The binder covered a patch of β-strands and an adjoining loop on its target, a VOC domain-containing protein. All structures and effects on binding described here came from computational prediction, not from laboratory measurement.

Target sequence: MYVQFAELPVFDQDRAKAFYTDTFDCQVVADQPMGKDGWRWIELRFGGAETTLHFLRRGDEAPSVEPVLVFVDDDVEATVERLKSRGVEIVSEPQKAPWQPGRTVAEFRDSEGNRIVIASR

Starting sequence of the 90-residue minibinder: SMSREEYRKRFDKILAKAKKDPLGGVEEAVELMEEMGRAAKTKAEREAAIDLIQDMLDELEGARKKLSRGALTILKQRQFLVLFALRTGQ

Structure prediction before any mutation:
């Protein structure tokens, strides 16, 4: 058993696709129009992971007040600096995780308003 | 194989059903799309099928919004695979 894909709620697929592909070294493994309204089936793959990130159409609901995903990242501080240079909201600066002292964690808000955690191994 | 008019007529009945039974109606619509994909042999037939399936997907939006997330995801993946096969000639 494994997760086939995780669903990330997005308002604007082009904005979300650009945000994740410009910020993270990920591969677009699917990008195909569905109906004539312009919505596409998009999947992103991060590194060698089998699980992909799939964009779910968000209606008019508010963004979640809780984090929606945790990414493992090799250099959390460098990634936060890159996010800051792009004007991204940093919800929590890099800090040691109280529950796992060897691990550095940070949180940002993506282009769609989702709360995302990045954490070192 | 079935004409565009006959597919349209079958879909209209399915769409009416989907207003009362969103899951059953959307499942039947996806099965019809899969049948259309299998039936298209030539490039012209595939292009015509893609065009009609896209119209059908847009018309189903109301019913799909009533599905659970799990049902929506599985059925949308089947819809993606039909369009992918038609577009690549597979």
């Amino acid at each position: 058993m494994y997760v086939q894909f995780a669903e990330l709620p997005v308002f604007d697929q082009d904005r979300a696709k650009a945000f994740y592909t410009d910020t993270f070294d990920c591969q677009v493994v699917a990008d195909q129009p569905m109906g004539k309204d312009g919505w596409r089936w998009i999947e992103l793959r991060f590194g060698g992971a089998e699980t992909t990130l799939h964009f779910l159409r968000r209606g008019d609901e508010a963004p979640s007040v809780e984090p929606v995903l945790v990414f493992v990242d090799d250099d959390v501080e460098a990634t936060v600096e890159r996010l800051k240079s792009r004007g991204v909201e940093i919800v929590s600066e890099p800090q040691k995780a109280p529950w796992q002292p060897g691990r550095t964690v940070a949180e940002f808000r993506d282009s769609e308003g989702n709360r995302i955690v990045i954490a070192s191994r | 194989s079935m004409s565009r008019e006959e597919y349209r007529k079958r879909f209209d009945k399915i769409l009416a059903k989907a207003k009362k039974d969103p899951l059953g109606g959307v499942e039947e619509a996806v099965e019809l799309m899969e049948e259309m994909g299998r039936a298209a042999k030539t490039k012209a037939e595939r292009e015509a099928a893609i065009d009609l399936i896209q119209d059908m997907l847009d018309e189903l939006e109301g019913a799909r919004k009533k599905l659970s997330r799990g049902a929506l995801t599985i059925l949308k993946q089947r819809q993606f695979l039909v369009l992918f096969a038609l577009r690549t000639g597979q």

The binder's third helix ran along the target loop from Met34 to Asp37, while its fourth lay across the target's strand residues Phe5, Glu7, Gln32, Trp41 and Leu56. Each candidate introduced changes into the best binder so far, the incumbent, and was compared with it.

After Asp58Thr/Leu83Phe, the predicted affinity was lower. Binder Asp58 had hydrogen-bonded to the backbone of target Lys36, and binder Leu83 had rested against target Met34. The candidate could not be placed reliably, and neither change could be blamed individually.

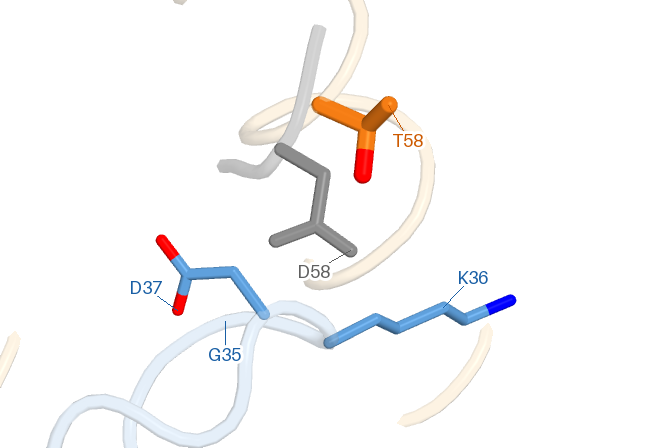
Asp58Thr is shown with the old side chain in gray, the new in orange, and target Gly35, Lys36 and Asp37 in blue. In every panel, a dashed line is a polar contact in that particular model; the text counts only contacts that most of the models share.

As for Gln54Leu, the binder was predicted to hold the target far more loosely. The glutamine, in the third helix, had lain against target Gly35 and Lys36 and hydrogen-bonded to the Met34 backbone. No dependable complex emerged, but a hydrocarbon side chain plausibly suited this polar stretch of backbone poorly.

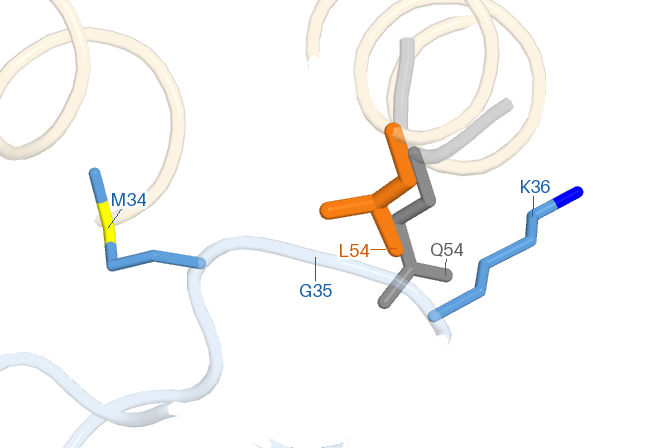
Gln54Leu is shown beside target Met34, Gly35 and Lys36.

With Asp55Tyr/Leu83Thr, the modelled binder appeared to bind much less tightly. The changes removed a carboxylate that had paired with target Lys36 and shortened a hydrophobic neighbour of target Met34. Either loss could have mattered, and the new arrangement was uncertain.

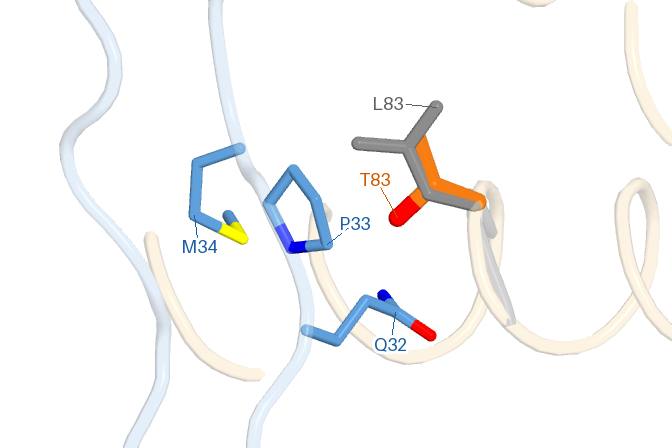
Leu83Thr is overlaid on the earlier design's pose, near target Gln32, Pro33 and Met34.

Arg87Lys was roughly neutral for predicted binding. Near the end of the fourth helix, arginine had contacted target Gln32 and Pro33 and bonded to the latter's backbone, whereas lysine only grazed them. These contacts seemed dispensable, although packing gained at target Ala30 and Gln32 may have compensated. The starting design remained the incumbent.

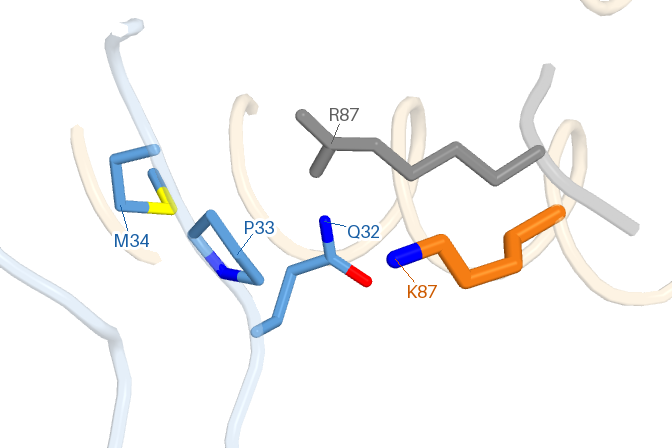
Arg87Lys is shown beside target Gln32, Pro33 and Met34.

Leu57Ser was predicted to enhance affinity and became the incumbent. Leucine had pressed against target Met34 and Gly35, which serine scarcely reached. Binder Gln54 shifted its backbone hydrogen bond from target Met34 to Gly35, while binder Asp58 and Gln77 gained contact with target Asp37 and Phe5, respectively. A smaller side chain may have let the third helix settle better against the loop.

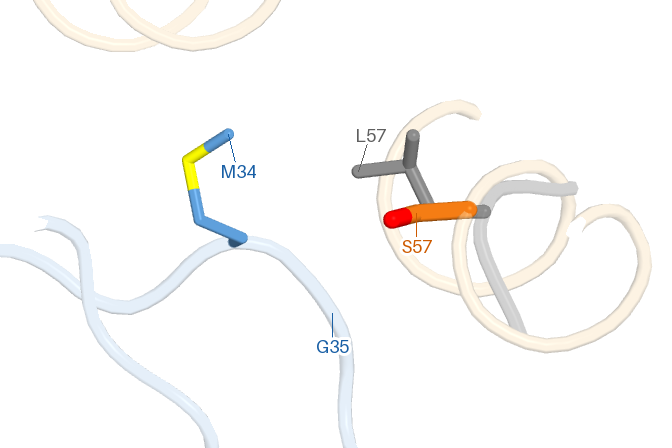
Leu57Ser is shown beside target Met34 and Gly35.

After Gln79Ile, the computed affinity fell. In the incumbent, this fourth-helix glutamine both touched target Met34 and hydrogen-bonded to its backbone. Isoleucine kept the contact but could not form the bond, suggesting that the amide was the valuable part.

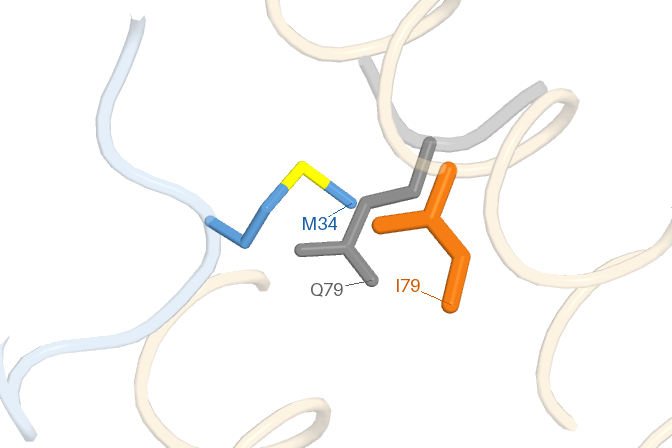
Gln79Ile is shown beside target Met34.

The Lys76Ala/Phe84Lys candidate was predicted to bind more tightly, and both changes were carried forward. Binder Lys76 had lain against target Met34 and Trp41; alanine instead met Trp39 and Trp41. Binder Arg64 also reached target Trp39, and binder Leu72 reached target Leu56. Position 84 merely brushed target Gln32 before and after, so a closer fit at the tryptophans was the likelier explanation, though the pair did not isolate it.

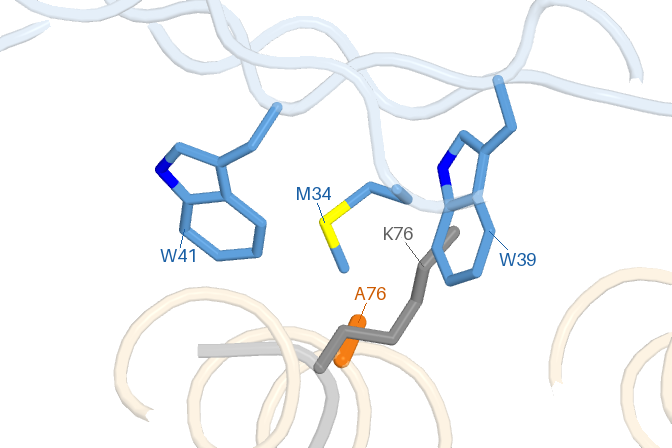
Lys76Ala is shown among target Met34, Trp39 and Trp41.

With Ser57Asp/Thr73Ile, the modelled binder appeared to bind about as tightly, and the incumbent stayed. Aspartate hydrogen-bonded to target Trp39 and the Gly35 backbone. Isoleucine gave up threonine's hydrogen bond to target Glu7 but added contact with Leu56. Gains and losses may have cancelled.

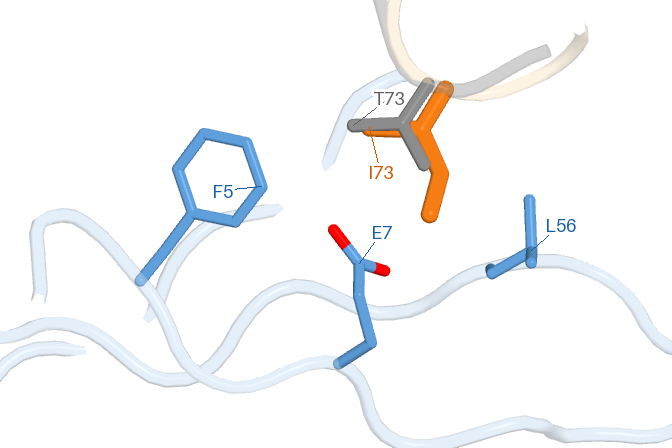
Thr73Ile is shown against target Phe5, Glu7 and Leu56.

Ala76Arg was unfavorable for predicted binding. Like the earlier lysine, arginine contacted target Met34 and Trp41, and target Trp39 lost touch with binder positions 76 and 64. A new salt bridge from binder Arg69 to target Glu7 did not make up the difference. A long, charged side chain apparently fitted poorly beside the indole rings.

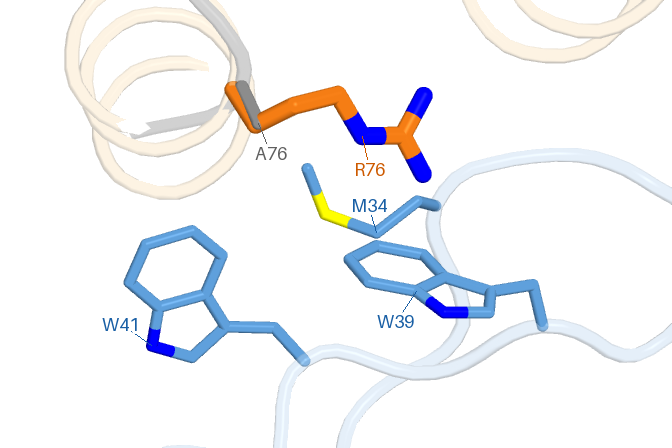
Ala76Arg is shown among target Met34, Trp39 and Trp41.

Arg69His/Gln77Gly was predicted to lower affinity. Early in the fourth helix, histidine kept arginine's contact with target Leu56, lost that with Pro9 and hydrogen-bonded to target Glu61. Glycine surrendered nearly all of glutamine's packing against target Phe5 and Trp41, and its flexibility may also have weakened the helix.

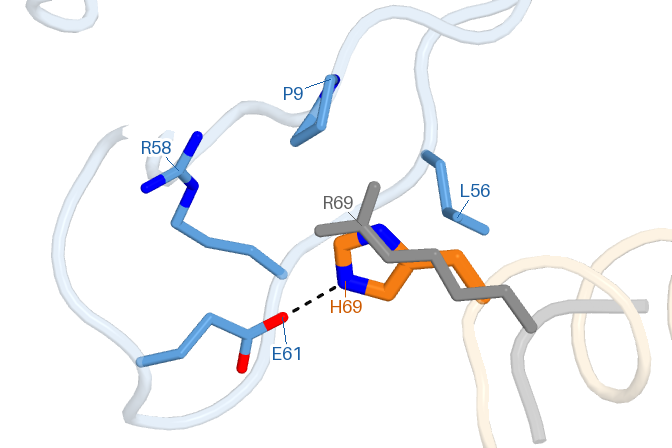
Arg69His is shown near target Pro9, Leu56, Arg58 and Glu61.

After Leu83Ala, the predicted affinity was lower. Alanine touched target Gln32 instead of Met34, and binder Gln54 and Arg87 lost their hydrogen bonds to the target backbone. This single change suggested that leucine's hydrophobic reach to the methionine helped seat the binder on the loop.

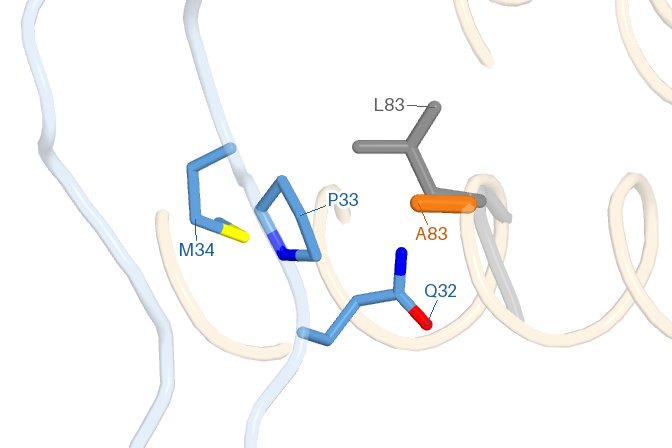
Leu83Ala is shown beside target Gln32, Pro33 and Met34.

Carrying Arg69His alone, the binder was expected to bind much like the incumbent, which was retained. Histidine again exchanged contact with target Pro9 for a hydrogen bond to target Glu61. Its neutrality here pointed to Gln77Gly as the costly member of the earlier pair.

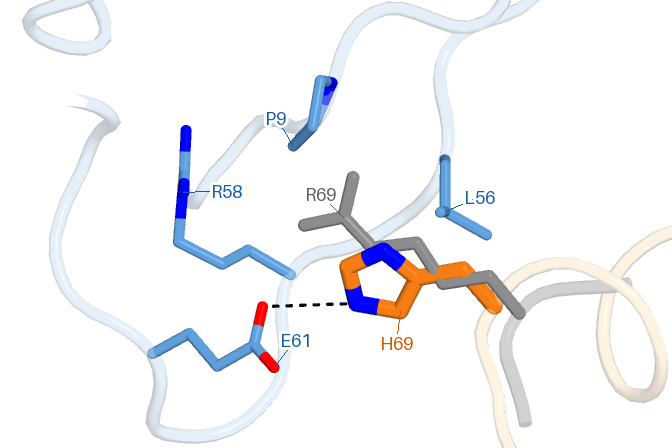
Arg69His is shown with target Pro9, Leu56, Arg58 and Glu61.

With Gln54Glu/Lys84Glu, modelled binding appeared about as tight, and neither change was kept. Binder Glu54 still lay against target Gly35 and Lys36 but lacked glutamine's backbone hydrogen bond, while position 84 remained peripheral. Set beside Gln54Leu, this implied that polarity at position 54 mattered more than that particular bond.

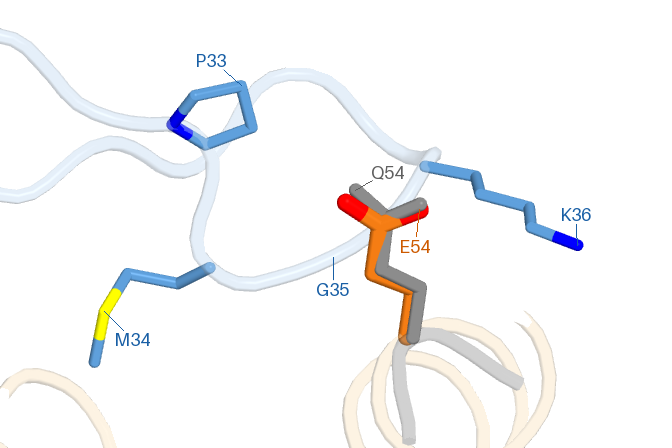
Gln54Glu is shown along target Pro33, Met34, Gly35 and Lys36.

Arg69Trp was essentially neutral for computed binding and was not adopted. Tryptophan preserved the contacts with target Pro9 and Leu56, hydrogen-bonded to target Glu61 and removed a positive charge near target Arg58. The contacts did not explain why these apparent gains brought no benefit.

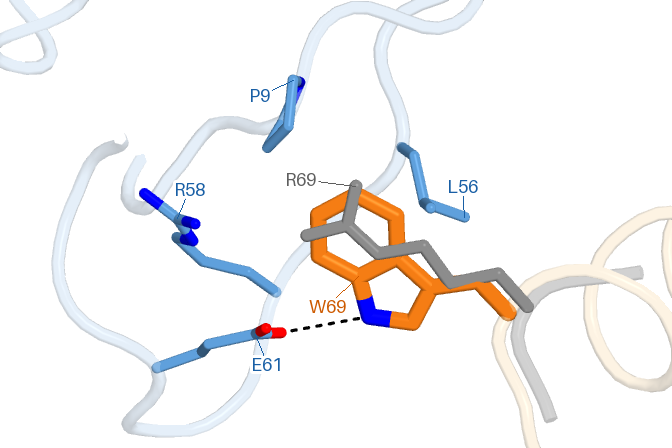
Arg69Trp is shown near target Pro9, Leu56, Arg58 and Glu61.

Gln77Tyr/Arg87Ser was predicted to enhance affinity and became the incumbent. Tyrosine retained the contacts with target Phe5 and Trp41 and added a hydrogen bond to target Gln4. Serine relinquished arginine's hold on target Pro33, whose backbone now bonded to binder Gln54. An aromatic ring with a polar tip plausibly suited the aromatic surface and its neighbouring amide, although the contributions of the two changes were not separated.

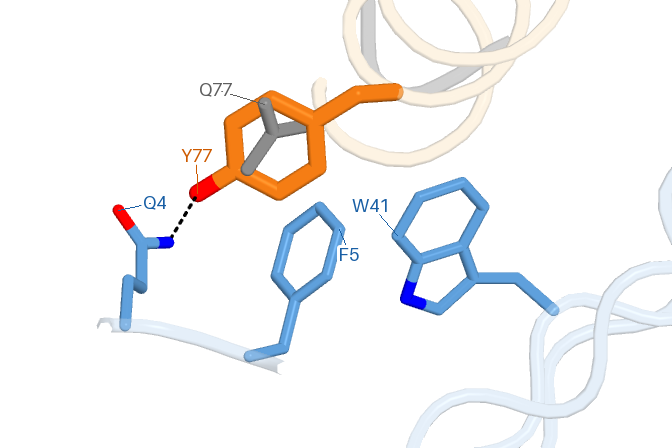
Gln77Tyr is shown against target Gln4, Phe5 and Trp41.

After Gln79Ala/Phe80Ile, the predicted affinity was far lower, and no reliable binding arrangement was found. Binder Phe80 had spanned target Ala30, Gln32, Met34 and Trp41, a surface that a branched isoleucine probably could not cover as the flat ring did. Alanine also removed the amide that had bonded to the backbone of target Met34.

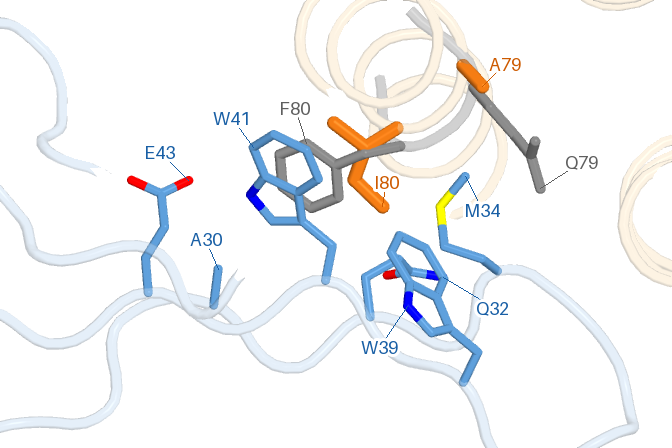
Gln79Ala and Phe80Ile are shown with target Ala30, Gln32, Met34, Trp39, Trp41 and Glu43.

As for Ala76Leu/Leu83Tyr, the binder was predicted to bind more loosely. Both larger residues kept their predecessors' contacts; leucine additionally touched target Met34, and tyrosine bonded to its backbone. However, binder Gln54 lost its bond to target Pro33, and binder Arg64 left target Trp39. The extra bulk on the fourth helix may have displaced the third.

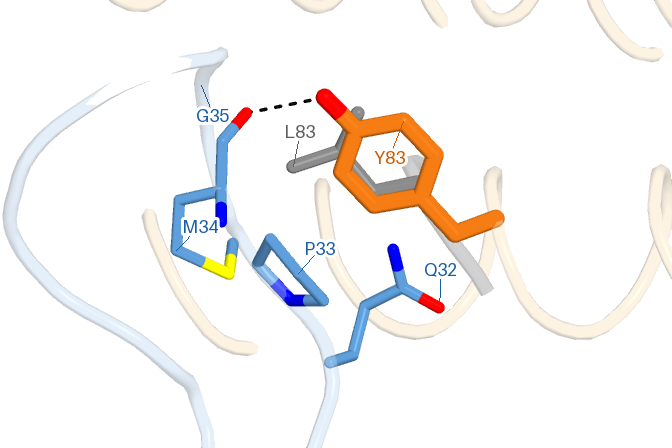
Leu83Tyr is shown beside target Gln32, Pro33, Met34 and Gly35.

With Ser57Met/Leu83His, the modelled binder appeared to bind less tightly. In this incumbent, binder Ser57 hydrogen-bonded to the backbone of target Met34. Methionine replaced that bond with packing like the original leucine's, while histidine at position 83 lost contact with target Met34. Bonds to the target backbone at Pro33 and Asp37 also disappeared, consistent with a poorer fit along the loop from either change.

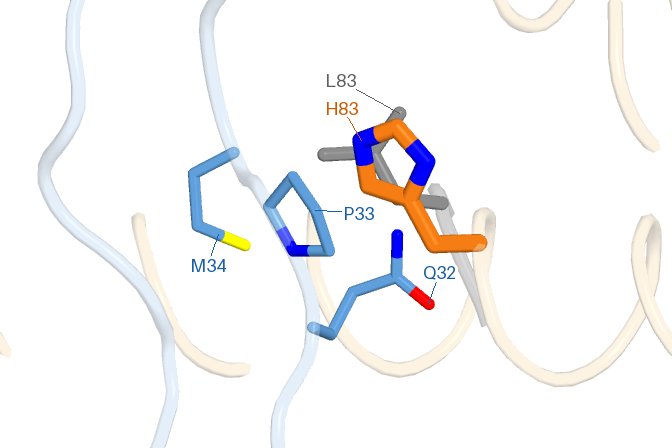
Leu83His is shown beside target Gln32, Pro33 and Met34.

Asp58Asn/Phe80Gly was strongly unfavorable for predicted binding. Asparagine kept the backbone bond to target Lys36 but lost that to Asp37, and glycine left only faint contact with target Gln32 and Met34. Relieving the like-charge pairing with target Asp37 evidently did not compensate. Loss of the ring seemed the likelier cause, since both candidates lacking Phe80 fared very poorly, but neither changed it alone.

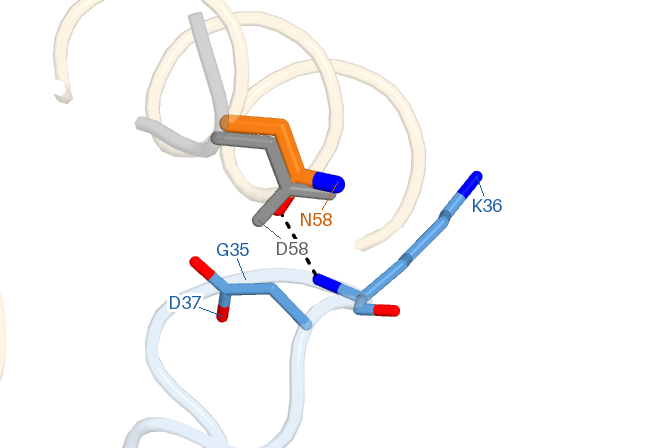
Asp58Asn is shown beside target Gly35, Lys36 and Asp37.

The best design overall carried Leu57Ser/Lys76Ala/Gln77Tyr/Phe84Lys/Arg87Ser. It was predicted to bind far better than the starting design, with a confidently modelled interface.

Final sequence: SMSREEYRKRFDKILAKAKKDPLGGVEEAVELMEEMGRAAKTKAEREAAIDLIQDMSDELEGARKKLSRGALTILAYRQFLVLKALSTGQ

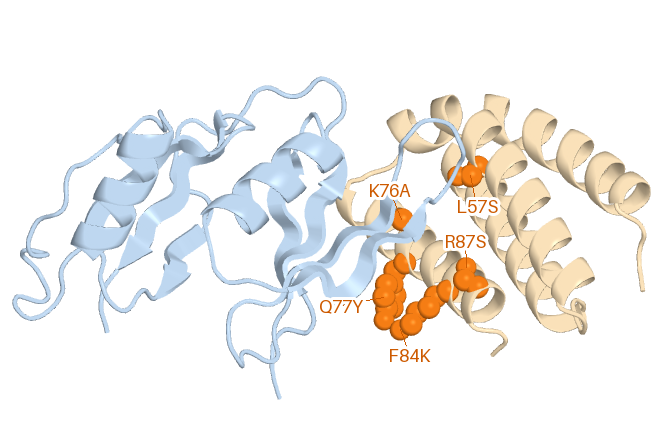
The whole final complex is shown with the target in pale blue, the binder in pale orange, and side chains differing from the start as orange spheres.

Taken together, the predictions favored a fourth helix fitted closely around target Met34, Trp39 and Trp41. On the binder, this meant a small residue at 76, tyrosine at 77, a hydrogen-bonding glutamine at 79, phenylalanine at 80 and leucine at 83. Single changes supported the choices at 76, 79 and 83, whereas those at 77 and 80 rested on paired changes. Along the target loop, the predictions favored a polar third helix, with glutamine or glutamate at 54, a small polar residue at 57 and probably aspartate at 58, while binder Asp51 and Asp55 formed salt bridges with target Lys36.

Binder positions 69, 84 and 87 tolerated varied side chains. The predictions argued against large hydrophobic residues at 54 and 57, bulk at 76, glycine at 77, and loss of the amide at 79, the ring at 80 or the leucine at 83. They favored side chains that offered polar groups to the target's exposed backbone and nonpolar surfaces of matching size to its methionine and aromatic rings.